# Helix and Loop Contacts in a Minibinder for a DjlA-Type Co-chaperone Domain

The target is a co-chaperone DjlA N-terminal domain-containing protein from an unclassified Candidatus Riflebacteria bacterium.

Target sequence: MFLKDLNANQQKLFLGLAKELIEADKRITDHEIAMIASLSGEMGQPEMICNPSDEVLEAFFPDKVSRVAVMLELIGLSACDGDFSIEEDKVINRLKKVFGMKDKELNACRKWVQKLYKTYAEAAKLFK

Starting binder sequence: GLSKKEIKEKLRDFYYEIVDYLKEKGDIDDEQYDVAKKFLKDLFDSDEYPLVAFDDFKESIKKLKKKNGDKNYKSLNKLNARLYWYFGNFGLF

Here is the predicted structure of the unmutated complex.
């Protein structure tokens, strides 16, 4: 939804962070990242940047729009329906610190993603 | 770029393989596998409206939890969340 608000280098960084966040065995993780990269090629996205430093993350996401966009996309990938992962929280919390986000701001992002998925679920009832 | 039909075909093929792999490695049991396979069939291989397929999958998970209690449903919840993410990002709803 917000990947189109990211430039090419920001999208490469998103893929690297998504790889860290997608907690499955290496085979599943590598194939899922390749799938996301392949589908995102319509948005002009080439390769991924893995293991970025905090300085790289701060430099490549200088504005609030890009910071919120990447955060919302990573939250959407991680878990929305009662799923729990400590490792997924590590990636999200690292970005919170690098971006200087307050707890209130991160909680608003998490709640927005939850509301989006809940809204889709409620709409499904209208078609039954 | 890829059409919505081409995107759905790639996602279908990928997630059928993922569900089979999860079953083979023991991350999901026979009942969870059957529920996941039905979800993919409803979502990709039928005329069912995508939002209904997602809702039916969620209800099937609830029924499994009622029946079987303390089993691990993390893989099914992740499958749900990931397909929601793709459908939202690529306009497939």
């Amino acid at each position: 939804m917000f990947l189109k608000d990211l430039n090419a280098n920001q999208q490469k960084l998103f893929l690297g962070l998504a790889k860290e966040l997608i907690e499955a065995d290496k085979r599943i993780t590598d194939h899922e990242i390749a799938m996301i990269a392949s589908l995102s090629g319509e948005m002009g996205q080439p390769e991924m940047i893995c293991n970025p430093s905090d300085e790289v993350l701060e430099a490549f996401f200088p504005d609030k729009v890009s910071r919120v966009a990447v955060m919302l996309e990573l939250i959407g990938l991680s878990a929305c329906d009662g799923d729990f992962s400590i490792e997924e929280d590590k990636v999200i919390n690292r970005l919170k610190k690098v971006f200087g986000m307050k707890d209130k701001e991160l909680n608003a992002c998490r709640k927005w993603v939850q509301k989006l998925y809940k809204t889709y679920a409620e709409a499904a009832k209208l078609f039954k | 770029g890829l059409s919505k039909k081409e995107i759905k075909e790639k996602l279908r093929d990928f997630y059928y393989e993922i569900v089979d792999y999860l079953k083979e490695k023991g991350d999901i049991d026979d009942e969870q596998y059957d529920v996941a396979k039905k979800f993919l069939k409803d979502l990709f291989d039928s005329d069912e409206y995508p939002l209904v397929a997602f809702d039916d999958f969620k209800e099937s998970i609830k029924k499994l939890k009622k029946k079987n209690g303390d089993k691990n449903y993390k893989s099914l919840n992740k499958l749900n969340a990931r397909l929601y993410w793709y459908f939202g990002n690529f306009g497939l709803f």

Both the structures described here and the verdicts on whether a mutation strengthens, weakens or preserves binding come from computation, not from measurement.

## Helix 1 and the Near Edge of Helix 4

The first design carries leucine 11 to lysine. In the starting sequence, Leu11 lies on helix 1 of the binder and packs against the target's Met35 and Leu39. The sequence containing Lys11 is predicted to bind the target far more loosely, so the starting sequence remains the parent sequence. Lys11 reaches Ser38 and forms a salt bridge with Glu42 of the target, while the neighbouring Ile7 loses Leu39 and Lys10 loses Met35. A likely reason is that a charged side chain suits this nonpolar patch poorly.

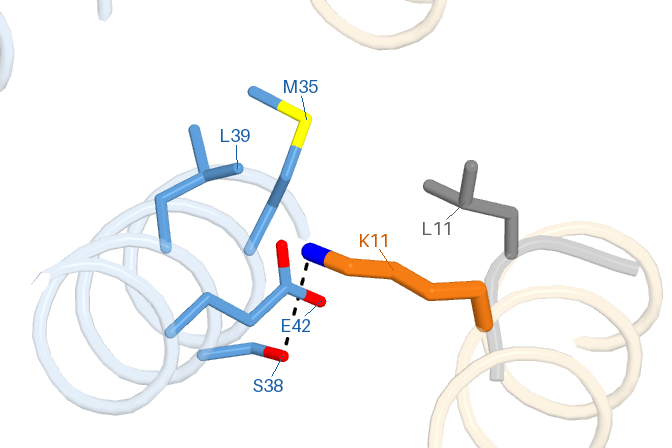
Leucine 11 to lysine, with the old side chain in gray, the new one in orange and the target's Met35, Ser38, Leu39 and Glu42 in blue. Dashes in these pictures mark polar contacts in a single prediction; some don't hold up in repeat predictions, and the text doesn't count them.

The next design changes alanine 81 to serine. Ala81, on helix 4, only grazes the target's Gly76, Cys80 and Tyr117. Of the two, the parent sequence and the Ser81 variant, neither is the better predicted binder, and the parent sequence is kept. Ser81 rests against the target's Ala79 but makes no hydrogen bond to it, which may be why so small a change in side chain leaves the prediction level.

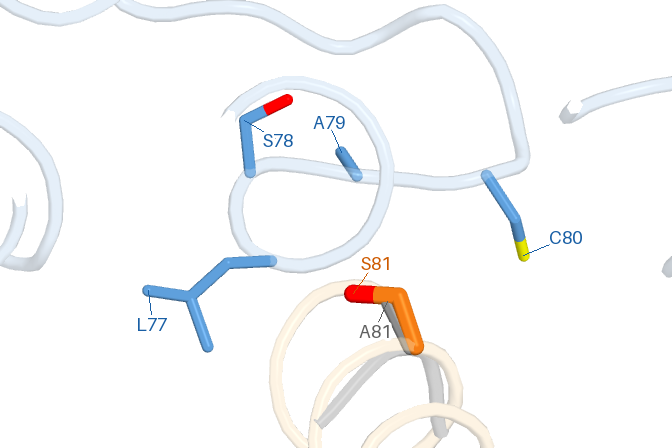
Alanine 81 to serine, beside the target's Leu77, Ser78, Ala79 and Cys80.

Phenylalanine 14 to glycine returns to helix 1. Phe14 packs on His31, Glu32 and Met35 of the target. With the parent sequence as the baseline, Gly14 is expected to keep affinity for the target about where it was, and the parent sequence stands. Gly14 barely meets His31 and Met35, though the binder's Glu17 gains a hydrogen bond to His31. The contacts do not fully explain why removing an aromatic ring costs so little.

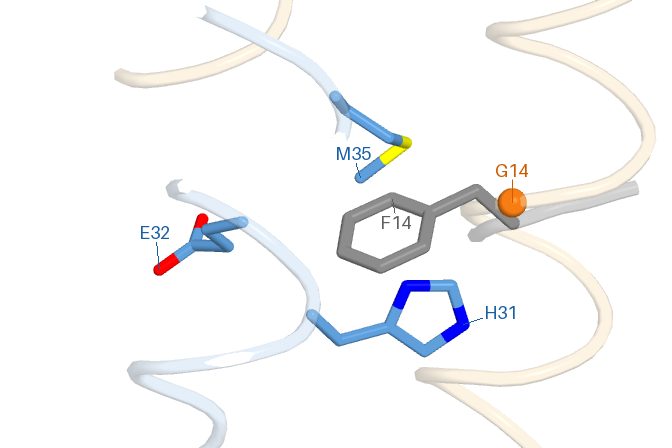
Phenylalanine 14 to glycine, beside the target's His31, Glu32 and Met35.

## The Target's N-Terminus and the Helix 1 Face

Three mutations now arrive together: tyrosine 49 to asparagine, asparagine 77 to tyrosine and asparagine 89 to glutamate. Tyr49, in a loop, packs on the target's Phe127. On helix 4, Asn77 brushes Asp81 and Asp83, while Asn89 packs on Met1 and hydrogen-bonds to its backbone and to Glu73. Due to these mutations, the modelled interaction is reinforced, and this design becomes the parent sequence. Asn49 still meets Phe127, and Tyr77 packs on Asp81. Glu89 keeps its bond to the Met1 backbone and adds contact with Leu3, despite lying near the like-charged Glu73. The larger surface of Tyr77 may help, but the three effects cannot be separated.

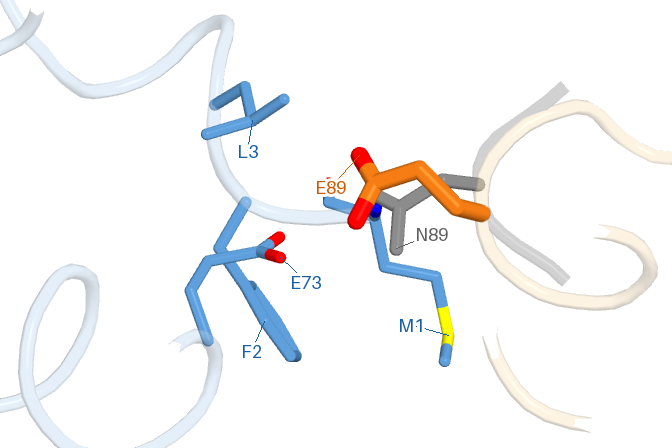
Asparagine 89 to glutamate, beside the target's Met1, Phe2, Leu3 and Glu73.

Position 14 is revisited with phenylalanine 14 to serine, Phe14 still packing on the target's His31, Glu32 and Met35. The sequence containing Ser14 is predicted to bind the target more loosely, and the parent sequence is retained. Ser14 packs on and hydrogen-bonds to His31 but gives up Glu32 and Met35, and the binder's Ile18 moves from Ile28 to His31. The lost nonpolar contact may contribute, although glycine at the same position, tried in the starting sequence, carried no clear predicted cost.

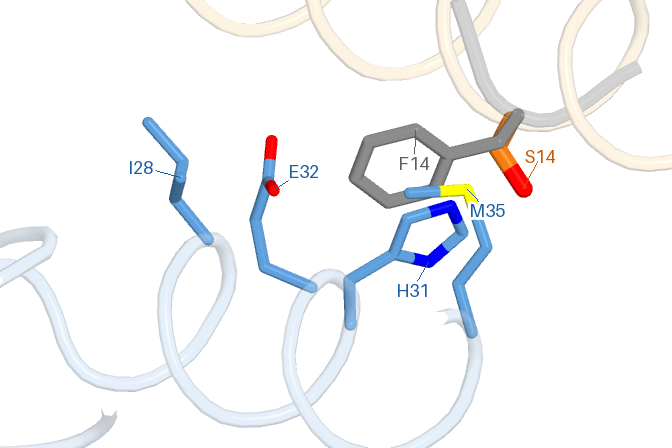
Phenylalanine 14 to serine, beside the target's Ile28, His31, Glu32 and Met35.

The following design combines lysine 10 to arginine, arginine 82 to alanine and tyrosine 86 to histidine. Lys10 hydrogen-bonds to the target's Ser38 and packs on Leu39. Arg82 forms a salt bridge with Glu32, hydrogen-bonds to the Leu77 backbone and packs on Ile22 and Leu77. Tyr86 hydrogen-bonds to Glu32 and packs on Met35, Ile36 and Leu77. Of the two, the parent sequence and the triple variant, the better predicted binder is the parent sequence, by a wide margin, and it is kept. Arg10 loses Ser38, Ala82 scarcely meets the target, and His86 keeps Glu32 and Ile36 but not Met35 or Leu77. Losing the positive charge opposite Glu32 is a plausible cause, though no single mutation can be blamed.

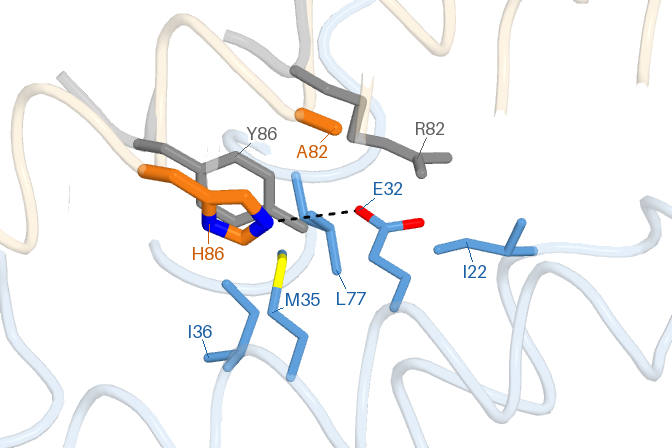
Arginine 82 to alanine and tyrosine 86 to histidine, beside the target's Ile22, Glu32, Met35, Ile36 and Leu77.

## The Loop around Ala79–Gly82 and Both Binder Ends

Alanine 81 to serine is tried again, now in the parent sequence with Asn49, Tyr77 and Glu89. Here Ala81 packs on the target's Ala79. With the parent sequence as the baseline, Ser81 is predicted to raise affinity for the target, and the design is carried forward as the new parent sequence. Ser81 packs on Ala79 just as alanine did. Nearby, the binder's Lys78 gains contact with Cys80, and its Tyr84 with Phe84. These neighbouring contacts may account for the gain; the serine itself shows no new one.

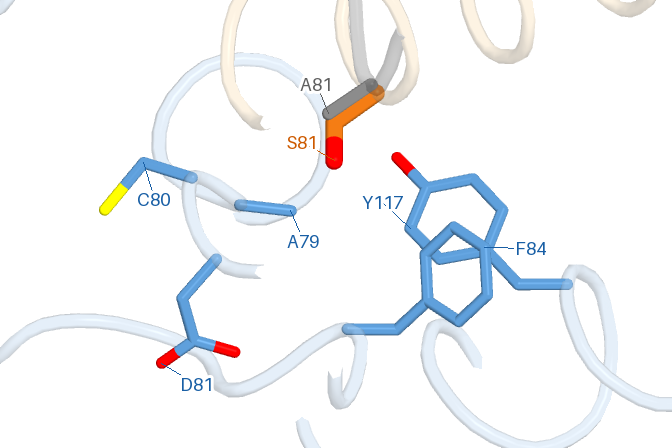
Alanine 81 to serine in the later sequence, beside the target's Ala79, Cys80, Asp81, Phe84 and Tyr117.

Next come leucine 2 to lysine, lysine 10 to histidine and glutamate 89 to alanine. Leu2 packs on the target's Leu39, and Lys10 meets Ser38 and Leu39, with a hydrogen bond to Ser38. Glu89 packs on Met1 and Leu3 and hydrogen-bonds to the Met1 backbone. Due to these mutations, the interaction is expected to be severely undermined, so the parent sequence stays. Lys2 touches Ser38 and Leu39, while His10 keeps only Leu39. Ala89 retains Met1, through packing and a backbone-to-backbone hydrogen bond, but loses Leu3. Alanine cannot replace the glutamate side chain's hydrogen bond, a possible factor within this inseparable trio.

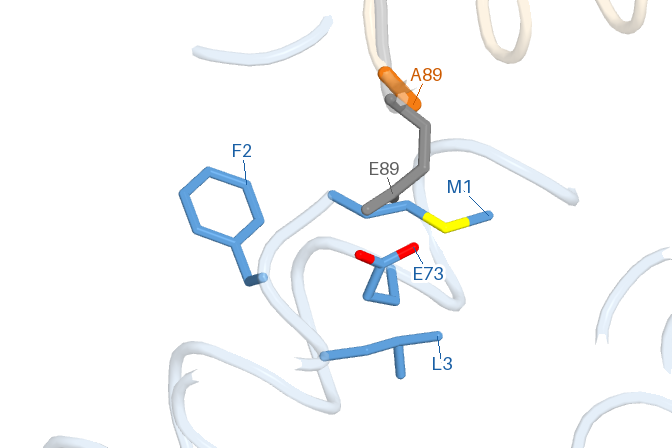
Glutamate 89 to alanine, beside the target's Met1, Phe2, Leu3 and Glu73.

Tyrosine 77 to phenylalanine removes one hydroxyl group from helix 4, where Tyr77 packs on the target's Asp81 and Gly82. The sequence containing Phe77 is predicted to bind the target with essentially unchanged tightness, and the parent sequence is kept. Phe77 packs on the same two residues. The aromatic ring, not the hydroxyl, probably provides most of what this position offers.

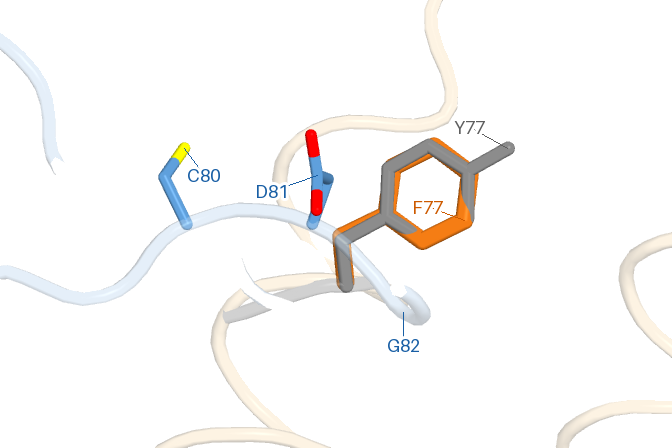
Tyrosine 77 to phenylalanine, beside the target's Cys80, Asp81 and Gly82.

## Helix 3 and the Aromatic Side Chain at Position 85

Leucine 51 to glutamine alters helix 3, where Leu51 packs on the target's Tyr120, Ala124 and Phe127. Of the two, the parent sequence and the Gln51 variant, the better predicted binder is clearly the parent sequence, which is retained. Gln51 meets Ala121 and Ala124 but loses both aromatic partners, and the binder's Val52 lets go of Phe127 and Lys128. A polar amide is probably a poor substitute for leucine against this largely nonpolar surface.

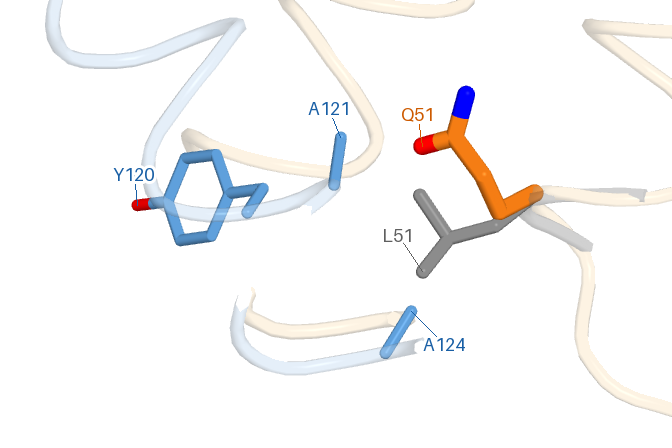
Leucine 51 to glutamine, with the old binder laid onto the new pose, beside the target's Tyr120, Ala121 and Ala124.

Another triple design joins lysine 25 to glutamate, tryptophan 85 to leucine and glutamate 89 to isoleucine. Lys25 forms a salt bridge with the target's Asp25. Trp85 packs among Met1, Leu72, Glu73, Gly76, Val113 and Tyr117 and hydrogen-bonds to Glu73. Glu89 packs on Met1 and Leu3 and hydrogen-bonds to the Met1 backbone. With the parent sequence as the baseline, the trio is predicted to lower affinity for the target drastically, and it is not carried forward. The model does not settle on a reliable placement, so the new contacts cannot be read. Glu25 would put like charges together at Asp25, one possible contributor among three.

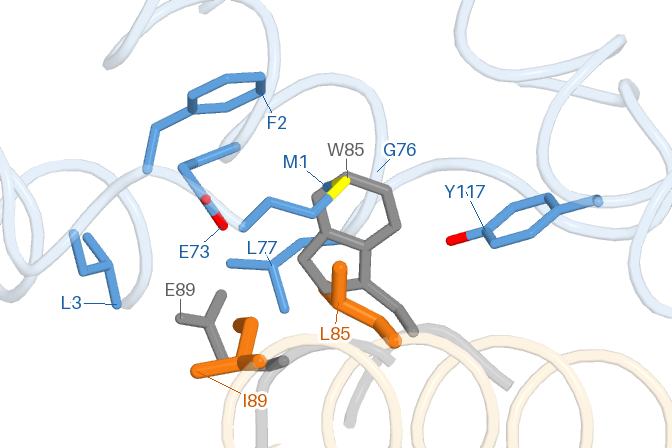
Tryptophan 85 to leucine and glutamate 89 to isoleucine, with the target's Met1, Phe2, Leu3, Glu73, Gly76, Leu77 and Tyr117.

Phenylalanine 54 to leucine lies on helix 3, at a position with no steady contact with the target. Due to this mutation, the modelled interaction is reinforced, and the design becomes the parent sequence. Leu54 also has no steady target contact. Elsewhere, the binder's Lys58 gains Gly82 and the backbone of Ser81 hydrogen-bonds to Tyr117, while Tyr15 loses its bond to Glu32. An indirect effect through the binder's own packing is possible, but the contacts do not establish it.

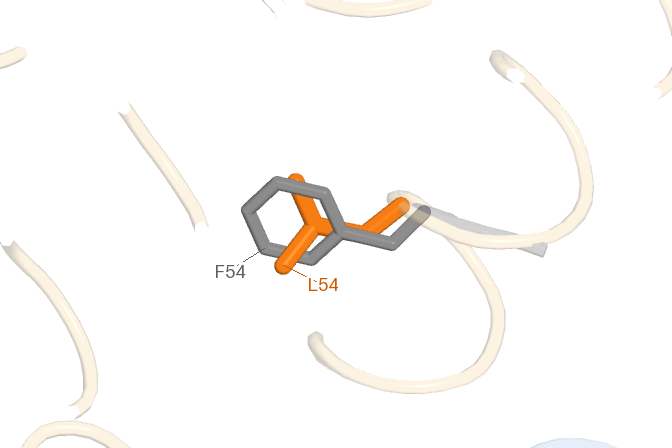
Phenylalanine 54 to leucine, with no target residue close enough to be drawn.

## The Leu39 Contact and the Target's First Residues

Leucine 2 to lysine is now tested alone, with Leu2 packing on the target's Leu39. The sequence containing Lys2 is predicted to bind the target more loosely, and the parent sequence remains. Lys2 covers Leu39 and also Ser38, but the binder's Lys58 loses Gly82 and Phe84, and its Tyr77 loses Gly82. Lysine's charge may suit the nonpolar Leu39 less well, although the local contacts alone do not show a loss.

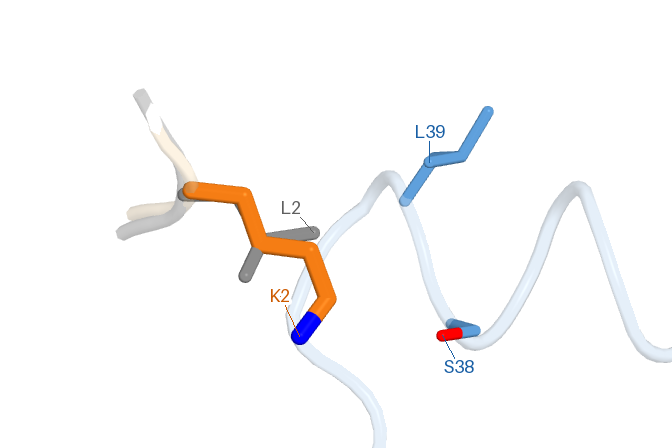
Leucine 2 to lysine, beside the target's Ser38 and Leu39.

Phenylalanine 14 to tyrosine, isoleucine 18 to phenylalanine and glutamate 89 to glutamine form the next design. Phe14 packs on the target's His31, Glu32 and Met35, and Ile18 on Ile28. Glu89 packs on Met1 and Leu3 and hydrogen-bonds to the backbone of Met1, Phe2 and Leu3. Of the two, the parent sequence and the triple variant, the better predicted binder is the parent sequence, which is kept. Tyr14 and Phe18 preserve the old contacts. Gln89 gains a hydrogen bond to Glu73 but loses those to the backbone, and Trp85 loses Met1 and its bond to Glu73. The missing backbone bonds may matter, but the mutations remain unseparated.

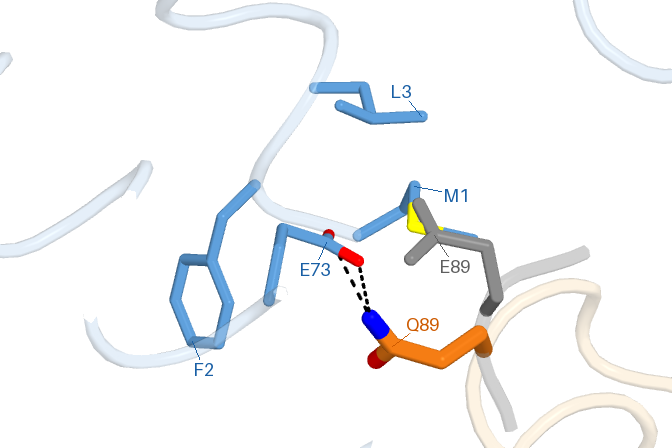
Glutamate 89 to glutamine, beside the target's Met1, Phe2, Leu3 and Glu73.

Glutamate 89 to tyrosine examines the same position alone, starting from the same Glu89 contacts. With the parent sequence as the baseline, Tyr89 is predicted to lower affinity for the target sharply, so the parent sequence stays. Tyr89 packs on Met1, Leu3 and Glu73 and hydrogen-bonds to Glu73, but the bonds to the target's backbone are gone. Aromatic packing apparently does not compensate for them.

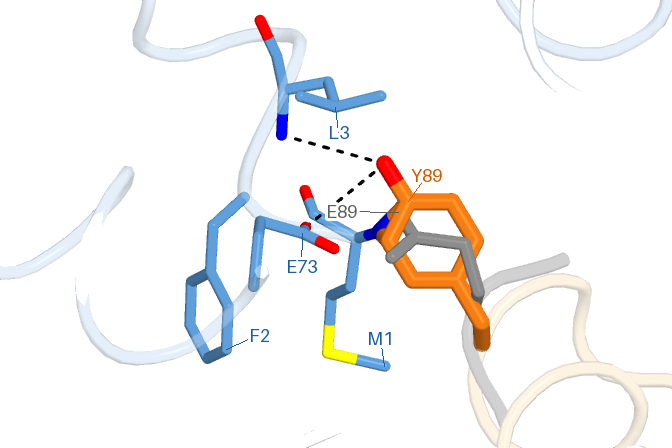
Glutamate 89 to tyrosine, beside the target's Met1, Phe2, Leu3 and Glu73.

## Charged and Aromatic Anchors on Helices 3 and 4

Aspartate 55 to asparagine, lysine 78 to tryptophan and tyrosine 86 to proline come together. Asp55 packs on the target's Ala124 and Lys128 and forms salt bridges with Lys125 and Lys128. Lys78 hydrogen-bonds to the Glu23 backbone and packs on Cys80. Tyr86 hydrogen-bonds to Glu32 and packs on Met35, Ile36 and Leu77. Due to these mutations, the interaction is predicted to be badly undermined, and the parent sequence is retained. The binder shifts on the target: Asn55 keeps only Ala124, Trp78 packs on His31, Met35, Ser38 and Cys80, and Pro86 moves to Glu42. Proline fits poorly within a helix, which may contribute to the disruption.

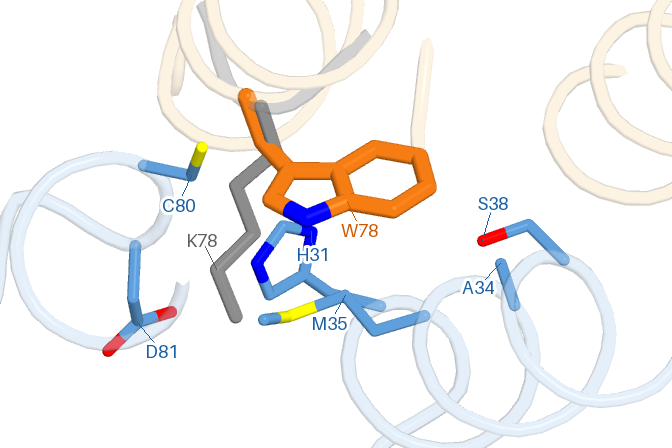
Lysine 78 to tryptophan, with the old binder laid onto the new pose, beside the target's His31, Ala34, Met35, Ser38, Cys80 and Asp81.

The next trio is aspartate 56 to glutamine, tyrosine 77 to arginine and tryptophan 85 to lysine. Asp56 forms a salt bridge with the target's Lys128, Tyr77 packs on Asp81 and Gly82, and Trp85 keeps its broad contact around Glu73 and Tyr117. The sequence containing these mutations is predicted to bind the target far more loosely, and the parent sequence stands. Gln56 and Arg77 barely meet their former partners. Lys85 gains a salt bridge with Glu73 and touches Gly76 and Leu77, but loses Met1, Leu72, Val113 and Tyr117. That salt bridge probably cannot replace the lost aromatic packing, though the other two changes may also contribute.

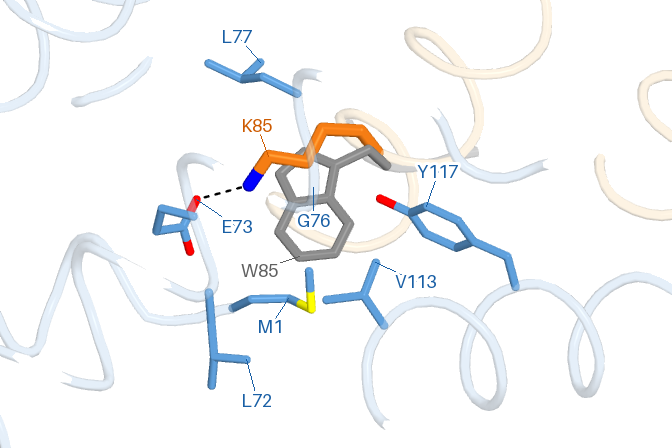
Tryptophan 85 to lysine, beside the target's Met1, Leu72, Glu73, Gly76, Leu77, Val113 and Tyr117.

Aspartate 27 to glutamate, aspartate 55 to tyrosine and serine 81 to alanine make up another design. Asp27, in a loop, has no steady target contact. Asp55 holds Lys125 and Lys128 through salt bridges and packs on Ala124 and Lys128. Ser81 packs on Ala79 and Phe84, hydrogen-bonds to the Ala79 backbone and uses its own backbone to bond to Tyr117. Of the two, the parent sequence and the triple variant, neither is the better predicted binder, and the parent sequence is kept. Glu27 also stays clear of the target. Tyr55 packs on Ala121, Ala124, Lys125 and Lys128, while Ala81 loses only the bond to Ala79. Tyr55's broader packing may offset the lost salt bridges.

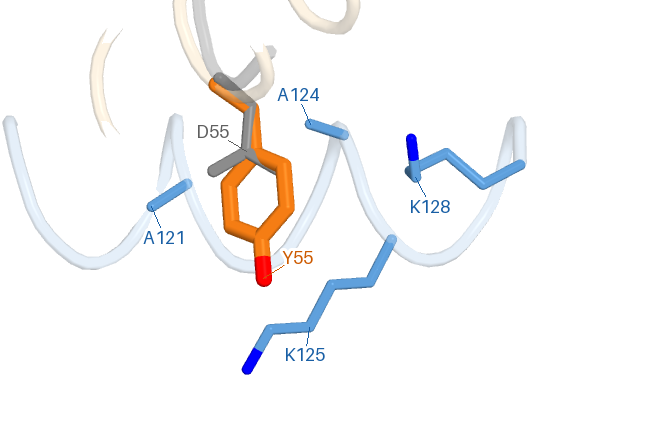
Aspartate 55 to tyrosine, beside the target's Ala121, Ala124, Lys125 and Lys128.

## The Resulting Complex

The best design overall is therefore the parent sequence carrying Asn49, Leu54, Tyr77, Ser81 and Glu89. It is predicted to bind far better than the starting sequence, with a confidently modelled interface.

Final binder sequence: GLSKKEIKEKLRDFYYEIVDYLKEKGDIDDEQYDVAKKFLKDLFDSDENPLVALDDFKESIKKLKKKNGDKNYKSLYKLNSRLYWYFGEFGLF

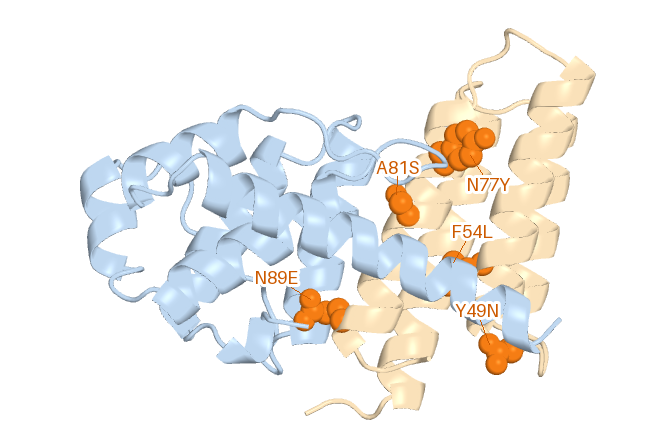
The whole final complex, with the target in pale blue, the binder in pale orange and the side chains that differ from the start as orange spheres.

## What This Target Wants from a Binder

The predictions favor nonpolar side chains where helix 1 and the N-terminal loop meet the target's Met35 and Leu39. Leucine is preferred to lysine at positions 11 and 2, with the larger penalty at 11. Leucine at 51 likewise suits the surface formed by Tyr120, Ala124 and Phe127, where glutamine fares much worse. Position 14 is less certain: glycine is tolerated in the starting sequence, but serine is unfavorable in a later one.

On helix 4, an aromatic residue at 77 is a sound choice, with or without a hydroxyl. Trp85 fills a broad site beside Glu73 and Tyr117, and both designs that replace it are predicted to fare badly, though always alongside other mutations. Glu89 is best kept for its hydrogen bonds to the backbone at the target's N-terminus; tyrosine there is strongly disfavored on its own. Arg82 and Tyr86, which both engage Glu32, also merit caution, but their separate contributions are unknown.

Serine at 81 helps in one sequence and is neutral in another, so its value depends on context. At 55, either acidic contact with Lys125 and Lys128 or broad tyrosine packing may serve. Leu54 is favored without touching the target, a reminder that contacts alone do not explain every prediction. Above all, the predictions advise against placing charged or polar groups on the nonpolar patches, and against trading broad packing at position 85 for a single salt bridge.